Engineer: The target is glutathione reductase from an uncultured Oscillibacter species, with this sequence: METVTDYQLIERYLRDPAAEKERFWMSPAVFWFDWREYDGDIVRCVSESLPESARFAFELRDSPLPRGFDILLKRGKTTAAIPYAPDRMDRDTTLRALQAFLAPDWQLRCFVPSKGDDTLGFCLLSAAEWRELEAAFGSRTVARHFQPIGPKSRIFG

The starting minibinder is: MPRRATPVQQRRMLRFLELLQQMYERYLRYQAGNPDPEDVEFYRETYGEAFVRAYHEYYNSPDFLERYERQLRTLLELIREYMFPD

Analyst: All structures and outcomes here come from comparing predicted complexes, not from measurements.

Engineer: How does the binder's A5->L variant compare with the starting sequence in affinity?

Analyst: It is predicted to match it closely, so A5 stays. In the binder's opening loop, alanine only grazes target V4 and P28. The longer leucine rests against P28, but that extra nonpolar contact brings no clear benefit.

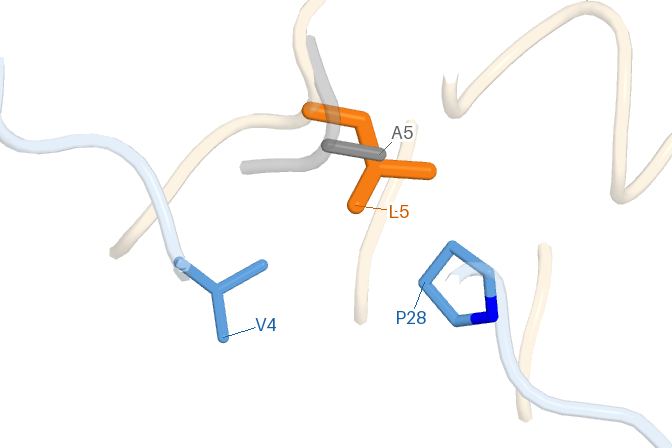
A5->L beside target V4 and P28, with the old side chain gray, the new one orange and target residues blue. Throughout, dashed lines are the polar contacts of just the one model drawn; the text counts only contacts that most of the models share.

Engineer: Give me a call on Y55->R: keep, cut, or indifferent?

Analyst: Keep; predicted binding improves greatly, and this becomes the parent sequence. The tyrosine in helix 3 has no steady partner, whereas arginine forms a salt bridge with target D118. Binder Y58 also gains a hydrogen bond to target D117, and binder L19 and F42 meet target T119 and R36, respectively. A positive charge probably suits the acidic loop that holds D117 and D118.

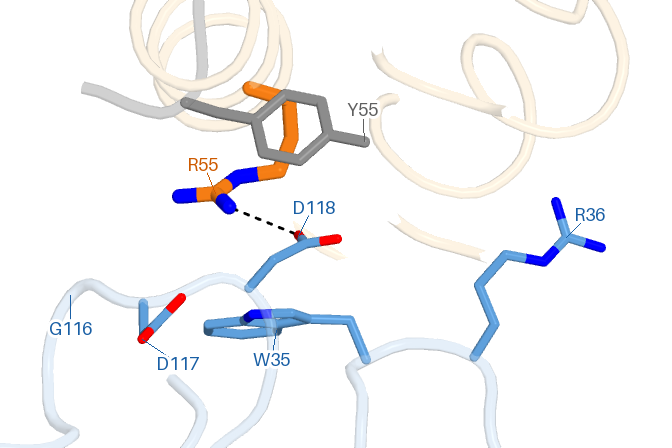
Y55->R with target W35, R36, G116, D117 and D118.

Engineer: Could M13->D/F42->D give the binder a tighter hold on the target?

Analyst: No, the predicted hold is far looser, so the parent sequence stands. Binder M13 in helix 1 lies against target P28, and binder F42 in helix 2 against target R36. The variant cannot be placed reliably, leaving its contacts unknown. Short, charged aspartates are plausibly poor substitutes for nonpolar packing, but neither mutation can be blamed alone.

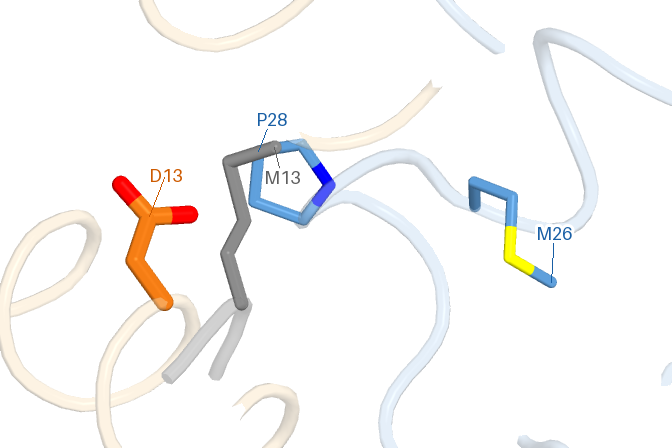
M13->D with target M26 and P28.

Engineer: How does Y59->D/L78->F compare with the parent sequence?

Analyst: It falls far short in predicted affinity and is dropped. In the parent sequence, Y59 in helix 3 hydrogen-bonds to target D118, and L78 in helix 4 nestles against target R23 and M26. No dependable arrangement emerges for the variant. Aspartate might repel D118, and phenylalanine might crowd the leucine's site.

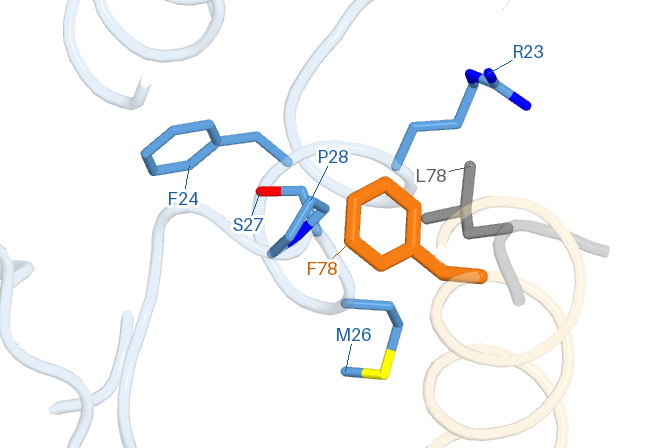
L78->F, laid onto the parent sequence's pose, with target R23 through P28.

Engineer: What is your call on F16->R/F42->Y: keep, cut, or indifferent?

Analyst: Keep; modelled binding improves, making this the parent sequence. In helix 1, R16 retains phenylalanine's contacts with target M26 and W32, gives up target W25 and hydrogen-bonds to target T119. Binder Y42 still leans on target R36, while its hydroxyl reaches target R91. Binder Y47 adds hydrogen bonds to R91 and the target's W35 backbone, though binder R55 loses its salt bridge. Adding polar bonds while preserving most packing may explain the gain, which belongs to the pair.

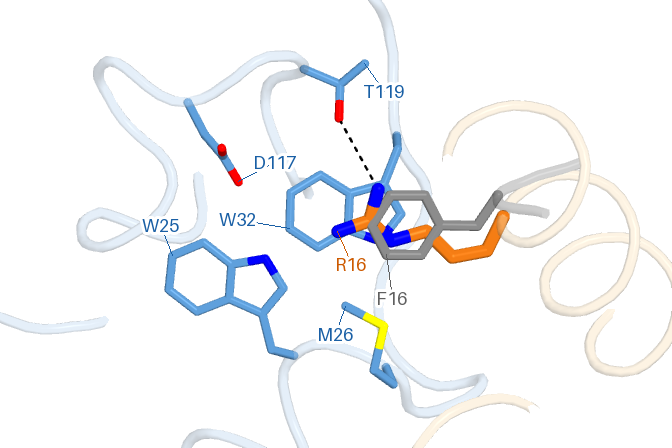
F16->R with target W25, M26, W32, D117 and T119.

Engineer: Could R4->T tighten the hold?

Analyst: No, the computed hold stays similar, and R4 remains. Either residue in this binder loop touches target M1 and makes backbone-to-backbone hydrogen bonds with target E2 and V4. That pairing needs no particular side chain, which probably explains the tolerance.

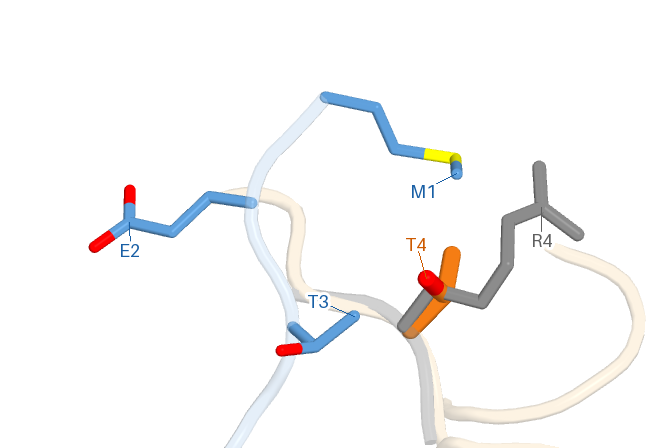
R4->T with target M1, E2 and T3.

Engineer: Where does R12->L stand against the parent sequence in affinity?

Analyst: It is predicted to fall short, so R12 stays. From helix 1, arginine forms a salt bridge with target D6, hydrogen-bonds to target S49 and the P28 backbone, and lies against target F31. Leucine preserves only the F31 contact. Binder R16 finds new bonds to the target backbone, but these apparently cannot replace the lost polar network.

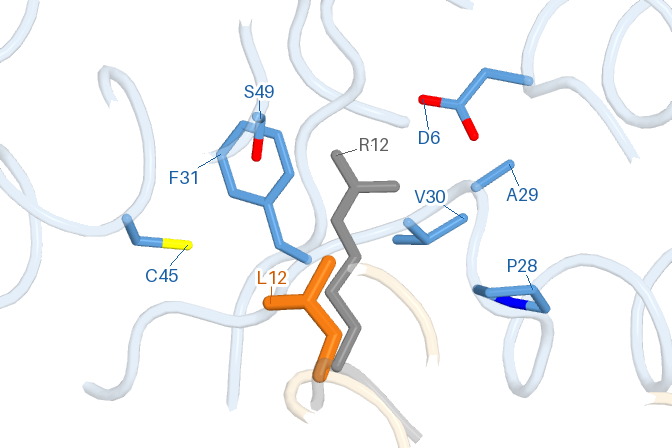
R12->L with target D6, P28, F31 and S49.

Engineer: Keep, cut, or indifferent on R12->F/Y82->V?

Analyst: Cut; predicted binding worsens. Binder F12 touches target F31, C45 and S49 but supplies none of arginine's polar bonds. In helix 4, the small V82 loses tyrosine's contacts with target V4 and P28. Binder R4 and Q9 also lose hydrogen bonds to target V4 and D6, respectively. Losing R12 probably hurts again, while the valine's share is unresolved.

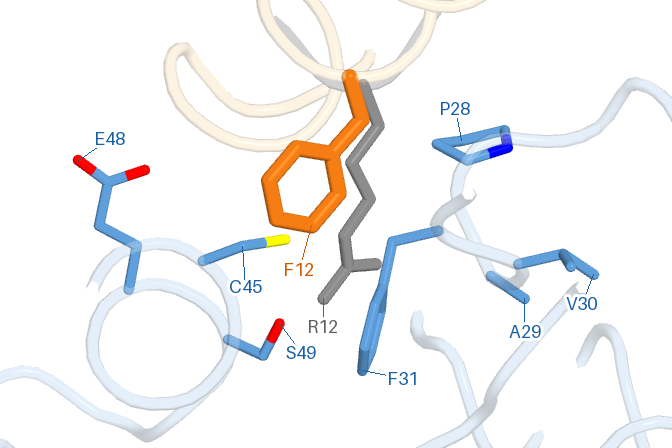
R12->F with target P28, F31, C45 and S49.

Engineer: Could A5->M/Y47->Q make the binder grip more tightly?

Analyst: No, a looser grip is expected, and neither is kept. Binder M5, like alanine, merely brushes target V4. In helix 2, Y47 lies against target W35 and F156 and hydrogen-bonds to target R91 and the W35 backbone. Glutamine still touches W35 but trades those bonds for one to the F156 backbone. Binder R3 also loses its packing against target E2, T3 and V4, so the cost could arise at either site.

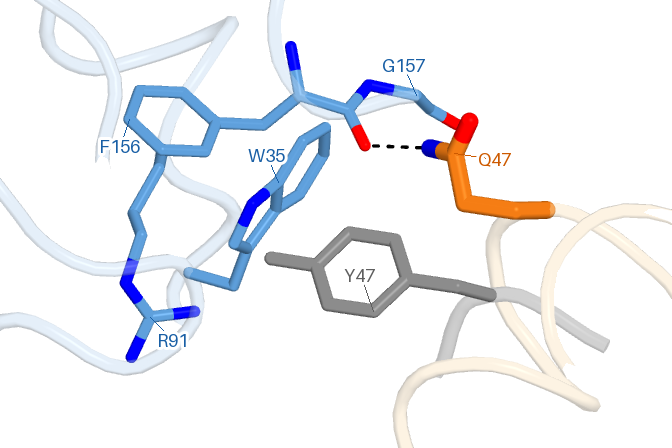
Y47->Q with target W35, R91, F156 and G157.

Engineer: How does T6->I/F51->I measure up to the parent sequence?

Analyst: Its computed affinity is lower, so it is set aside. Binder T6 touches target T3 from the opening loop, whereas isoleucine finds no lasting partner, and binder R3 again loses packing. In helix 3, I51 still meets target W35, though a branched side chain may cover that ring less well than phenylalanine. The two effects cannot be separated.

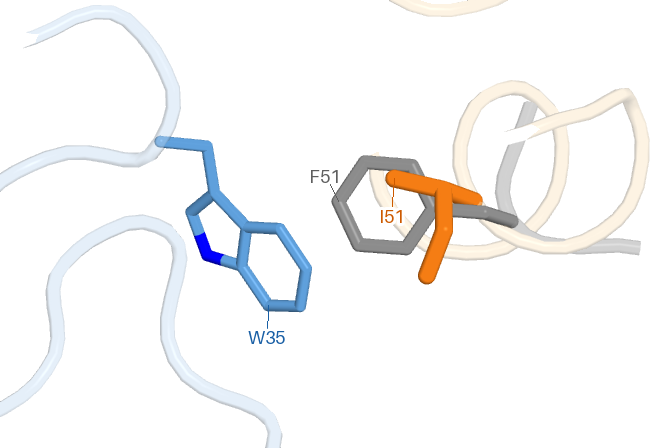
F51->I with target W35.

Engineer: Give me a call on R3->Y: keep, cut, or indifferent?

Analyst: Indifferent; predicted binding is flat, and R3 stays. Tyrosine preserves this loop position's packing along target E2, T3 and V4, while giving up the salt bridge to E2 and a hydrogen bond to target Q8. Packing seems to matter more than charge here.

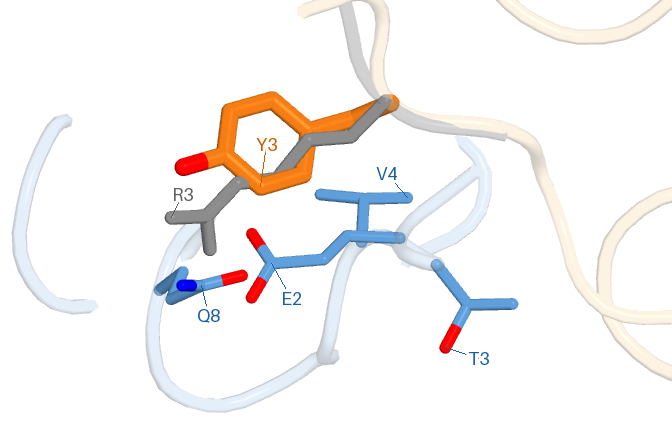
R3->Y with target E2, T3, V4 and Q8.

Engineer: Might R11->L give a tighter hold?

Analyst: No, the modelled hold is much the same, so the parent sequence is unchanged. R11 in helix 1 only skims target E48, and leucine has no consistent target contact. Unlike its neighbor R12, this arginine appears to contribute little.

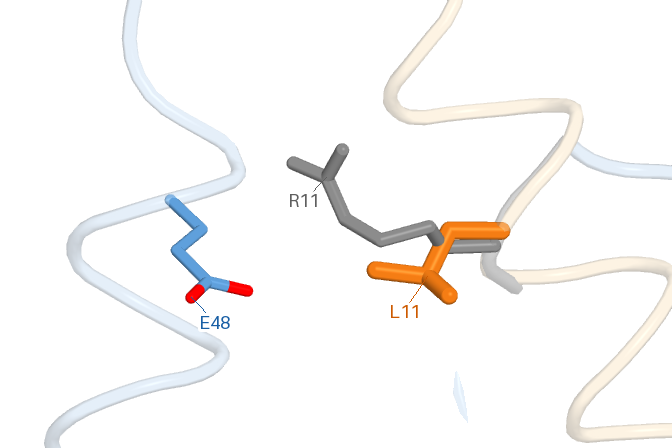
R11->L with target E48.

Engineer: How does Y42->F/F51->Y compare in affinity?

Analyst: It is predicted to trail the parent sequence and is dropped. Without its hydroxyl, binder residue 42 loses the bond to target R91 and shifts from target R36 to W35. With an added hydroxyl, binder residue 51 scarcely reaches W35. Binder Y47 also loses its bonds to R91 and the W35 backbone. This patch seems sensitive to where hydroxyls sit, though either mutation could be responsible.

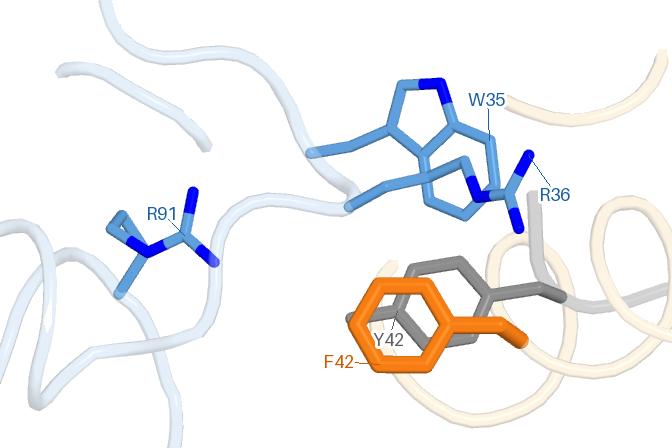
Y42->F with target W35, R36 and R91.

Engineer: And R26->L: keep, cut, or indifferent?

Analyst: Cut; computed binding weakens. In the parent sequence, R26 in helix 1 forms a salt bridge with target D118. Leucine only grazes target R36, and binder M23 loses its contact with D118 too. New contacts from binder Y43 and T46 apparently do not make up for removing a positive charge beside the acidic loop.

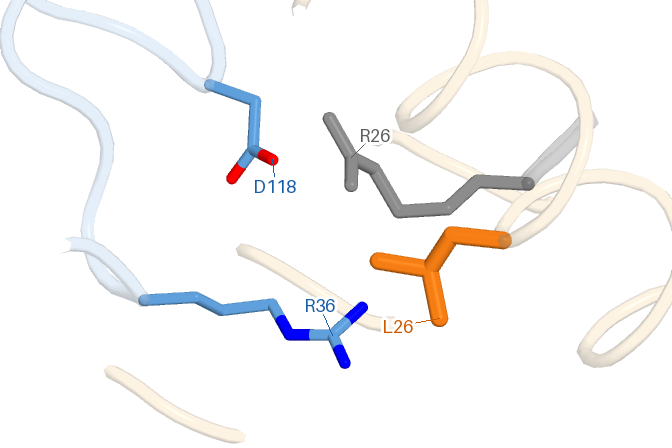
R26->L with target R36 and D118.

Engineer: Could M23->R strengthen the binder's hold?

Analyst: No, the predicted hold stays similar, so M23 remains. This helix 1 methionine rests on target D118, while arginine forms salt bridges with both target D117 and D118. However, binder R16 and L19 lose their contacts with target T119, and binder R26 comes near the like-charged target R36 while pairing with target D34. The gains and losses may cancel.

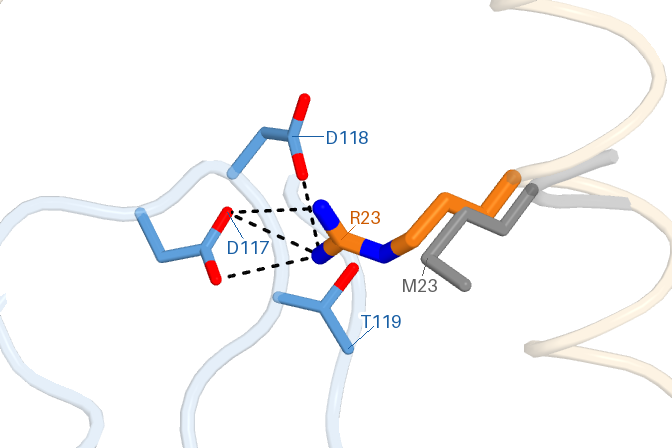
M23->R with target D117, D118 and T119.

Engineer: Which sequence comes out best overall?

Analyst: The one carrying F16->R/F42->Y/Y55->R, which is predicted to bind far better than the start: MPRRATPVQQRRMLRRLELLQQMYERYLRYQAGNPDPEDVEYYRETYGEAFVRARHEYYNSPDFLERYERQLRTLLELIREYMFPD

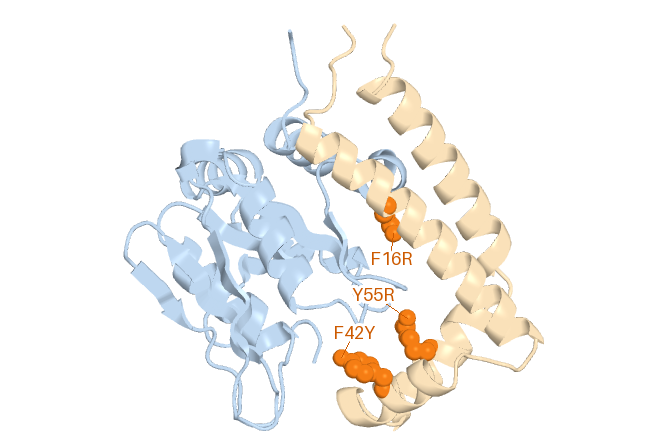
The whole final complex, with the target pale blue, the binder pale orange and side chains that differ from the start as orange spheres.

Engineer: What does this target want from a binder?

Analyst: The predictions favor arginine at binder positions 55 and 26, facing the target's acidic loop. In the final complex, R55 bonds to the backbone of target G116 and D117, while R26 pairs with target D118. They also favor arginine at binder position 12, linking target D6, P28 and S49.

Around target W35, R36 and R91, the preferred binder has tyrosines at 42 and 47 for packing and hydrogen bonds, and phenylalanine at 51. Y42 is favored together with R16, which lies on target M26 and W32. Binder M13, L78 and Y82 supply nonpolar contact around target M26 and P28, and binder Y59 bonds to target D118, although the evidence for all these comes from paired mutations.

Binder positions 3, 4, 5, 11 and 23 each tolerate the single mutation tried, without a clear gain. The predictions argue against nonpolar replacements for R12 or R26 and, less certainly, against aspartate at the packing sites or beside the target's acidic loop.